Researcher: A phenylalanine at the end of a helix stands out in this site on the target, the Ger(x)C family spore germination C-terminal domain-containing protein from Niallia sp. FSL R7-0271. The binder is a 74-residue minibinder.

Target sequence: MAVFKMGKLAGYANLNEVRDMLFVQGKIKNTVLTAKCEKSEKRFGYHITHTKTKITAKETNGIPKFYIKIKTEGYLEGNNCLENISEAGAFEGLEKAMNDRMEESIKKFIVKTKEEFNADIFGLGESLREQDYQHFKKYKDTWDDGYAKAEIYIDFNSEIKRAGLRKNPYLMKK

Starting binder: HNDSEEREERIEEALELLSEFLEAFKRLREQGKFNRRVTRMFKAMLDKVAKVMDNGDAAALEEMRKILEELESQ

This is the structural model for those sequences.
Amino acid sequence: MAVFKMGKLAGYANLNEVRDMLFVQGKIKNTVLTAKCEKSEKRFGYHITHTKTKITAKETNGIPKFYIKIKTEGYLEGNNCLENISEAGAFEGLEKAMNDRMEESIKKFIVKTKEEFNADIFGLGESLREQDYQHFKKYKDTWDDGYAKAEIYIDFNSEIKRAGLRKNPYLMKK
Amino acid sequence: HNDSEEREERIEEALELLSEFLEAFKRLREQGKFNRRVTRMFKAMLDKVAKVMDNGDAAALEEMRKILEELESQ
């Protein structure tokens, strides 16, 4: 449950939601994400240093569909989850936990904005216009209606680099 | 206070400015005044907030204030 703070944080202004906006728009470069470990209430940190967002769009059976693929890479910034981080594949559980968390967060955020604005505030329709114009052209003056029935799929990918474990203390980052 | 505190303060202000922008944006939508210019201003706001979040960029924060003033003057 989001905590109401001074009215001005009514679900759009908190850091998580701004970050979600920036991921969808492909405008985020550096951020630190946290997530719970797969098997405990402890947490780990993931310092993203590179992000790429790709949106593909098509209409199938009268339904606009948007596939938002967000690929990230970065370094583990805190590890309260794993005892043995030197093994190949050690990060797969952390990456999955982060992917699942972020896919859920971004999907909930997009749905919230869709319901609250009744409009395509992120301009996803431009992707449909560019990539599937034959289906898009029937929406020229009615895209709000097309967007209302659109299906949105989030694919978040985390690549935690091993090289940063020993050489990325926060004091070396300026 | 120090540079870390200044950065955090700028990030907090950027979040507040974006929130105010979105409230005004929603009001314009409800009034039928939602258009391509307003959408471009939103994208510019997101460009600037990204810079503030990345490095506490004071110039980007000032640009956010200007963009919000422009939107609210409608």

Modeller: That is the target's Phe117, which meets the binder's first helix. The second helix lies against the target's Leu22 and Lys27. Every structure and binding outcome here is computed, and none is measured.

Researcher: Does the L15I variant weaken or strengthen the association with the target?

Modeller: It is predicted to strengthen it. In the first helix, Ile15 keeps leucine's packing against the target's Leu15 and Val18 and adds Asn14. The branched side chain may fit this hydrophobic patch better, although a few contacts farther along the helix disappear. This becomes the running best.

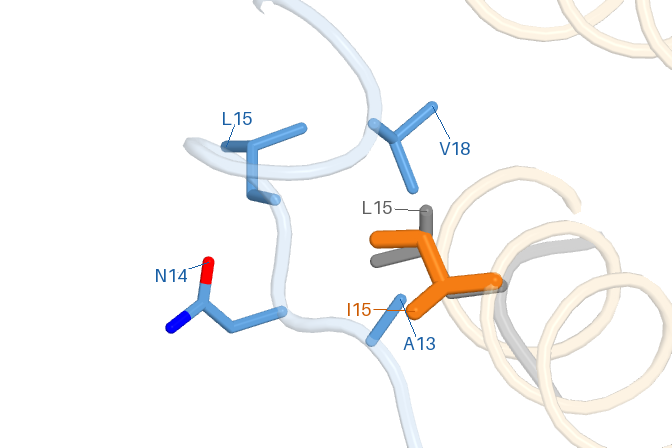
L15I near target Asn14, Leu15 and Val18, with the old side chain gray, the new one orange and target residues blue. The close-ups each come from a single predicted structure, whose polar contacts are dashed; the description keeps to bonds found in a majority of the models.

Researcher: Evaluate I15E against the running best.

Modeller: It probably underperforms by a wide margin. No reliable pose emerges. A charged carboxylate is likely a poor substitute for isoleucine against the target's Leu15 and Val18, so Ile15 stays.

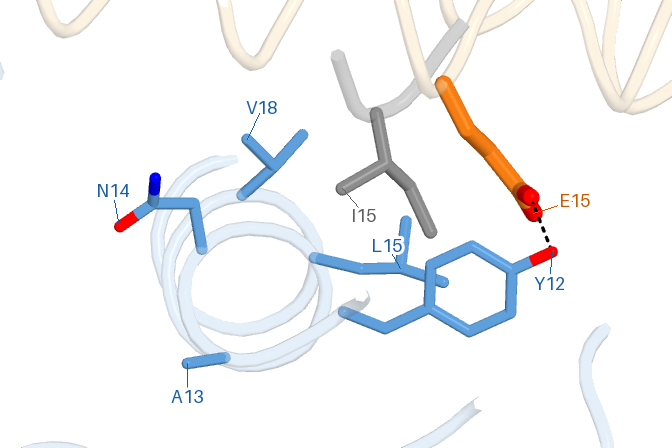
I15E beside target Ala13, Asn14, Leu15 and Val18.

Researcher: Is the variant with E23R, R29Y, E30Q and V49I better, worse or the same?

Modeller: Worse, by prediction, so it is dropped. In the first helix, Arg29 hydrogen-bonds to the target's Asn118 backbone, rests on Ala119 and forms a salt bridge with Asp144. Tyr29 merely leans on Asp144. Arg23 gains packing on target Leu9 and Tyr12, Gln30 stays peripheral, and Ile49 keeps valine's partners. The lost polar bonds may be responsible, but no substitution is isolated.

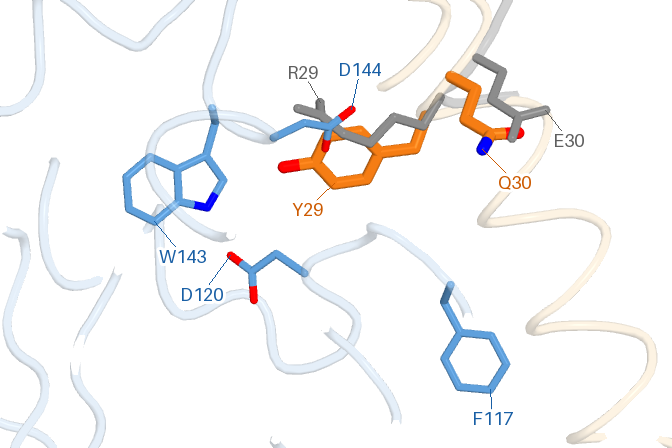
R29Y and E30Q near target Phe117, Asp120, Trp143 and Asp144, with the old binder laid onto the new pose.

Researcher: Verdict on I15L, R29M, F42V and K43F together?

Modeller: Predicted to be very detrimental, with no dependable pose, and not kept. Leu15 restores the starting residue, and Met29 cannot make arginine's salt bridge. In the second helix, Val42 shrinks a side chain that covers target Met21, Ile121 and Phe122, while Phe43 replaces a marginal lysine. The blame cannot be apportioned.

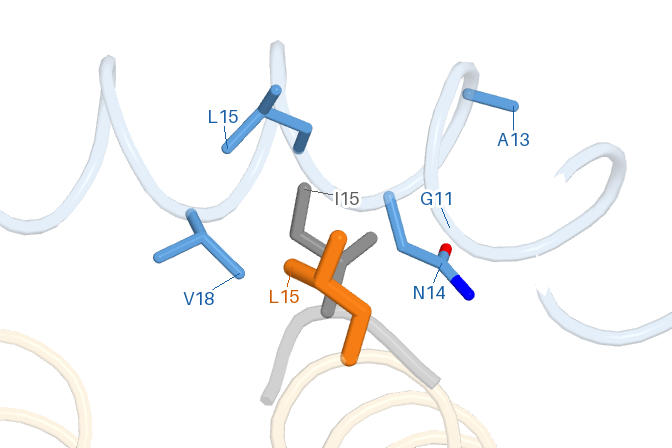
I15L beside target Asn14, Leu15 and Val18.

Researcher: Does K26H weaken or strengthen the association?

Modeller: It weakens it greatly in the prediction. Lys26, in the first helix, lies against the target's Phe117, whereas His26 instead hydrogen-bonds to the Glu116 backbone. A long, positive side chain may suit this spot beside a glutamate, but neighbouring binder residues gain packing, so the contacts hardly explain so large a drop. Lys26 stays.

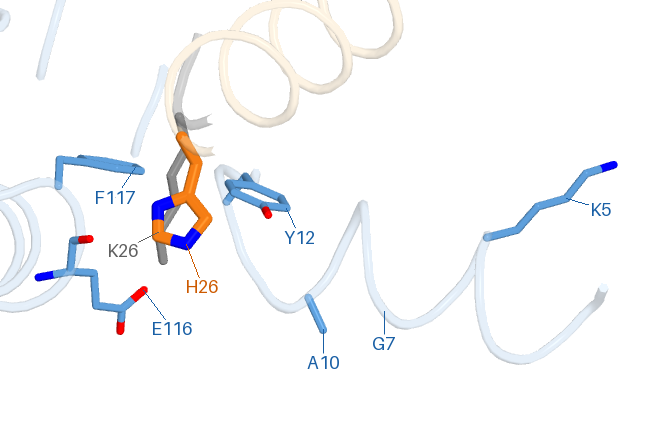
K26H near target Tyr12, Glu116 and Phe117.

Researcher: How does A50W compare with the running best?

Modeller: It probably underperforms badly. Ala50, in the second helix, sits against the target's Leu22 and Lys27. Tryptophan also reaches Ile28 and Lys29, but the binder shifts, and its Leu46 and Met53 lose contact with target Lys27 and Leu15, respectively. The ring seems too bulky for this spot, and alanine remains.

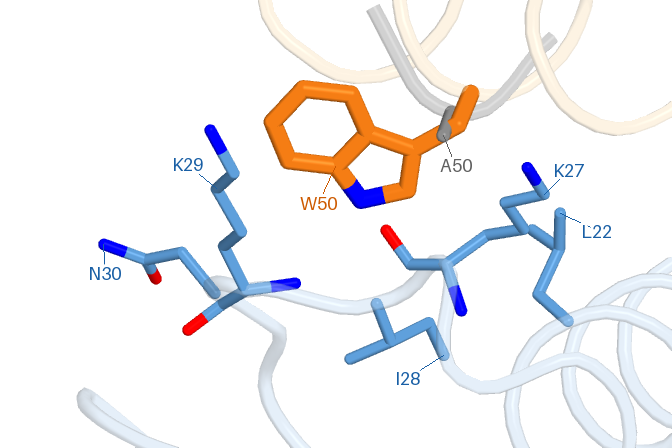
A50W among target Leu22, Lys27, Ile28 and Lys29.

Researcher: Is R29W with E30L better, worse or the same?

Modeller: Much worse, as modelled, with no convincing pose, so neither is kept. Glu30 only grazes the target, whereas replacing Arg29 removes the charge that pairs with target Asp144. That makes Trp29 the likelier cause, though the pair cannot be separated.

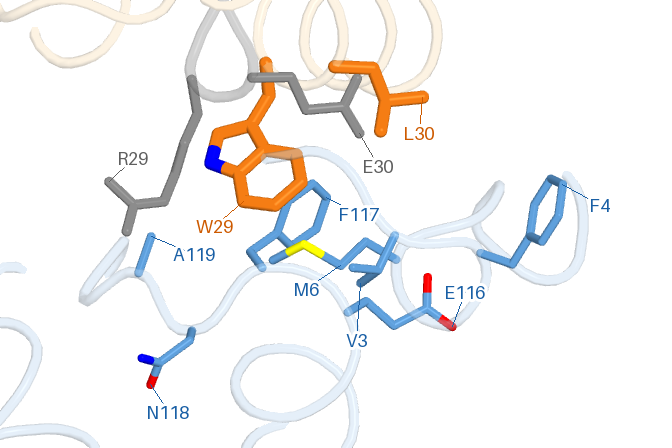
R29W and E30L near target Val3, Phe4, Phe117 and Asn118.

Researcher: Verdict on R29E alone?

Modeller: Detrimental, according to the prediction. Glu29 only brushes the target's Phe117, Asn118 and Ala119, losing arginine's backbone hydrogen bond and salt bridge. A carboxylate cannot donate that hydrogen bond and probably repels target Asp144. The running best is unchanged.

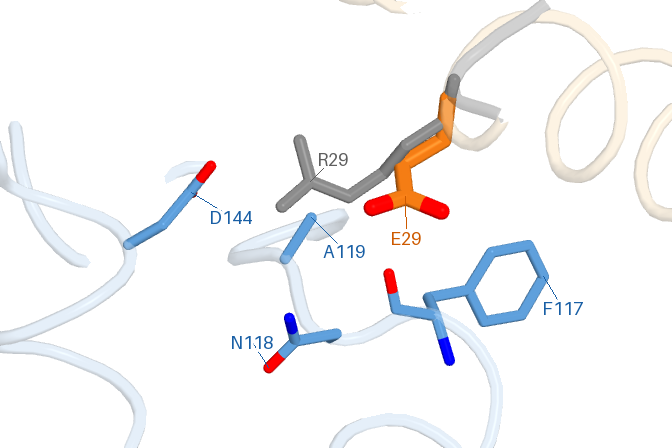
R29E near target Asn118, Ala119 and Asp144.

Researcher: Does S19N weaken or strengthen the association?

Modeller: It is expected to strengthen it. Ser19, in the first helix, touches the target's Tyr12 and hydrogen-bonds to the Ala13 backbone. Asn19 bonds to the backbone of both and rests against Gly11. An amide can both donate and accept hydrogen bonds, which plausibly suits this exposed loop. Asn19 is carried forward.

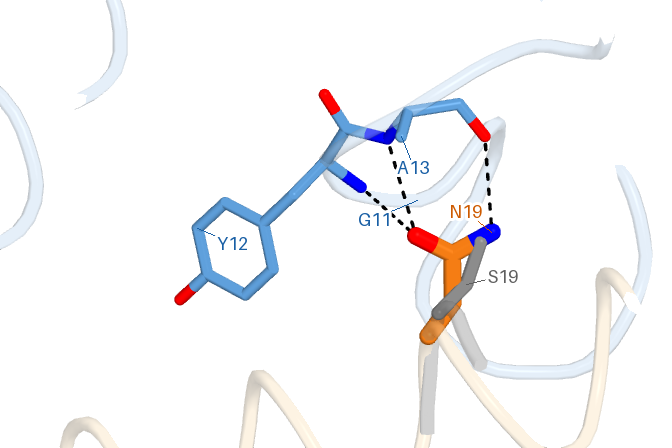
S19N beside target Gly11, Tyr12 and Ala13.

Researcher: Evaluate A59E against the running best.

Modeller: It probably matches it. Position 59 is in the binder's third helix, where neither residue makes lasting contact with the target. Ala59 stays.

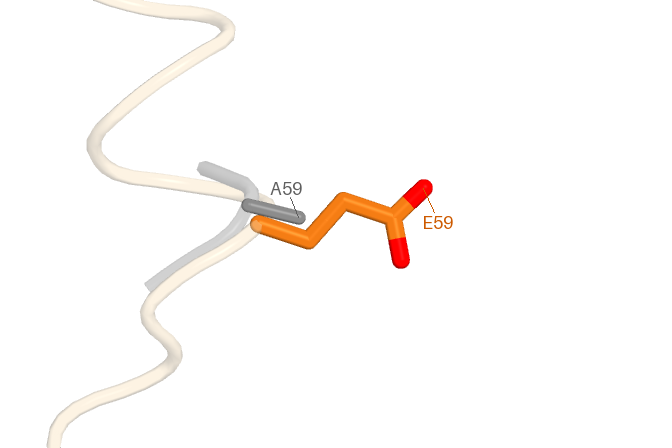
A59E, with no target residue close enough to be drawn.

Researcher: Is the variant with E23A, R29Q, T39R and K43N better, worse or the same?

Modeller: Better, by prediction, and all four are carried forward. In the second helix, two marginal positions gain hydrogen bonds: Arg39 to the target's Asp120 backbone and Asn43 to its Lys27. Ala23 remains peripheral. Gln29 keeps the packing on target Ala119 but gives up arginine's polar bonds here. The new bonds may outweigh that loss, although the credit belongs to the set.

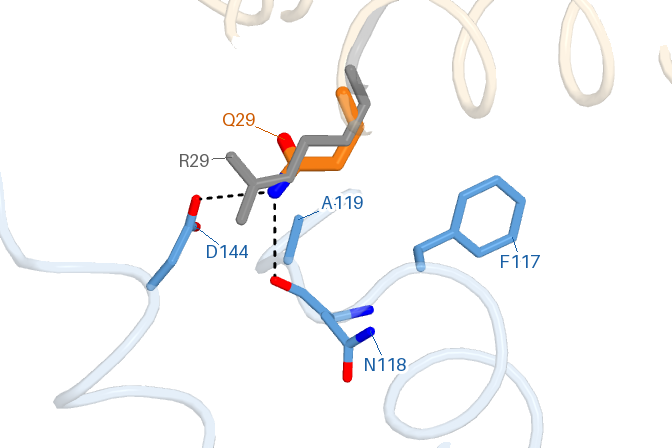
R29Q near target Phe117, Asn118, Ala119 and Asp144.

Researcher: Verdict on L18A with Q29E?

Modeller: Strongly detrimental in the prediction, with no trustworthy pose, so both are discarded. Ala18 removes first-helix bulk that covers the target's Val18 and Met21, and Glu29 again puts a negative charge near its Asp144. Both could contribute.

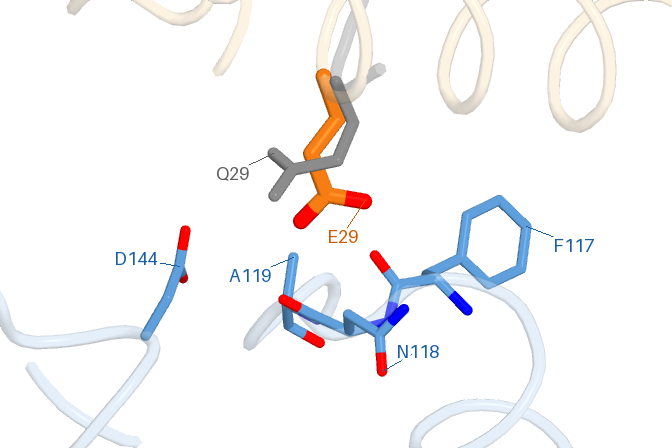
Q29E near target Ala119 and Asp144, with the variant laid onto the earlier design's pose.

Researcher: Do I11V and F25I together weaken or strengthen the association?

Modeller: They are predicted to strengthen it, and both join the running best. Both lie in the first helix, where Val11, like isoleucine, just grazes the target's Leu15. Phe25 lies on target Ile121, while Ile25 meets Phe117. The binder's loop residue Phe34 now settles on target Ala119 and Ile121, though its Phe42 loses Met21. The smaller Ile25 may make room for this repacking, but it is not tested alone.

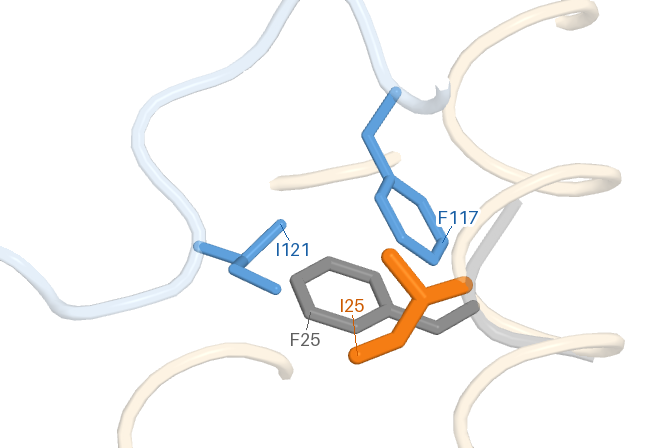
F25I beside target Phe117 and Ile121.

Researcher: How does A50F compare with the running best?

Modeller: It probably underperforms by a long way. Phe50 keeps the target's Leu22 but trades Lys27 for Ile28, Lys29 and Asn30. The binder moves, and its first helix loses contacts with target Tyr12 and Met21. As with tryptophan, a ring appears to push the helices out of place. Ala50 stays.

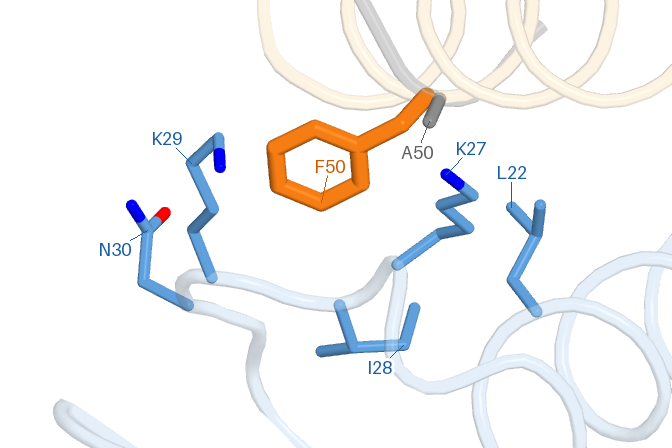
A50F among target Leu22, Lys27, Ile28, Lys29 and Asn30.

Researcher: Is E20L better, worse or the same?

Modeller: About the same, as computed. Although position 20 is in the first helix, neither residue holds a steady contact with the target. Binder Arg39 picks up target Ile121 without evident benefit, and Glu20 stays.

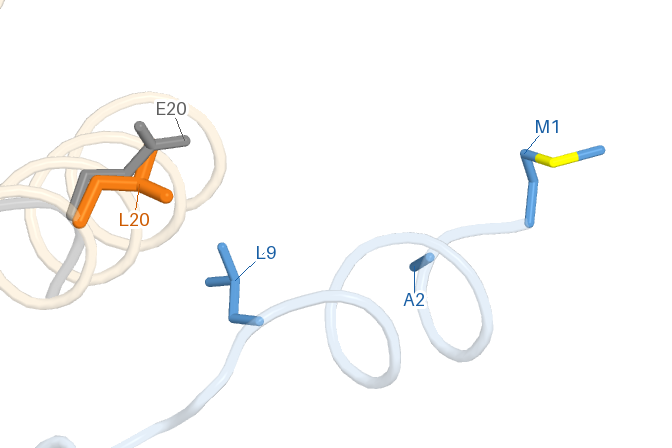
E20L with target Met1, Ala2 and Leu9.

Researcher: Verdict on E16S, K26R, R36K and R39Y?

Modeller: Predicted to be detrimental, and not kept. In the running best, Lys26 lies on the target's Tyr12 and Phe117 and holds Glu116 through a salt bridge and a backbone hydrogen bond. Arg26 exchanges all that for packing on target Lys8. Tyr39 abandons the target's Asp120 backbone for Ala2 and Phe4. Positions 16 and 36 make little or no contact either way. The losses at 26 and 39 are plausible causes, though neither is isolated.

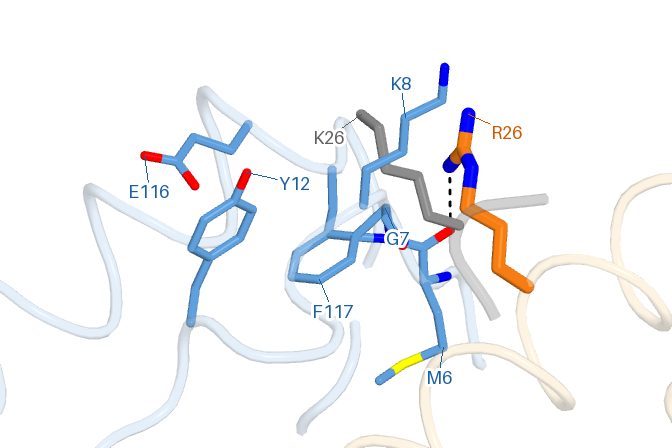
K26R near target Lys8, Tyr12, Glu116 and Phe117.

Researcher: Which design is best overall?

Modeller: The one carrying I11V, L15I, S19N, E23A, F25I, R29Q, T39R and K43N. It is predicted to bind far better than the starting design, with a confidently modelled interface.

Final binder: HNDSEEREERVEEAIELLNEFLAAIKRLQEQGKFNRRVRRMFNAMLDKVAKVMDNGDAAALEEMRKILEELESQ

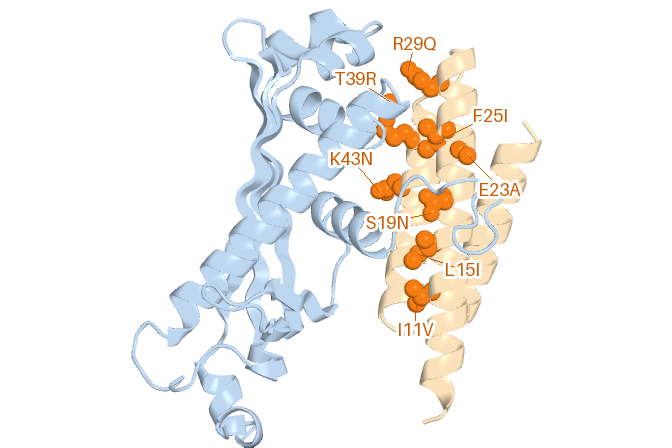
The whole final complex, with the target pale blue, the binder pale orange and side chains that differ from the start as orange spheres.

Researcher: What does this target want from a binder?

Modeller: The predictions favor hydrophobic packing edged with hydrogen bonds. Binder Ile15, Leu18, Leu46, Val49 and Met53 cover the target helix bearing Leu15, Val18, Met21 and Leu22. Binder Leu22 and Ile25 meet target Phe117, while binder Phe34 and Phe42 cover the loop around Ile121.

At the edges, they favor Asn19 against the target's Tyr12 and Ala13 backbone, and Lys26 beside its Glu116. Position 29 seems to suit a flexible hydrogen-bond donor, arginine or glutamine; in the final model, Gln29 bonds to target Asp144 and the Asn118 backbone. Binder Arg39 reaches the target's Asp120 backbone, and binder Asn43 and Asp47 engage its Lys27.

The predictions argue against glutamate at binder positions 15 and 29, histidine at 26, and aromatic rings at 50, where a small alanine appears to let the helix sit close.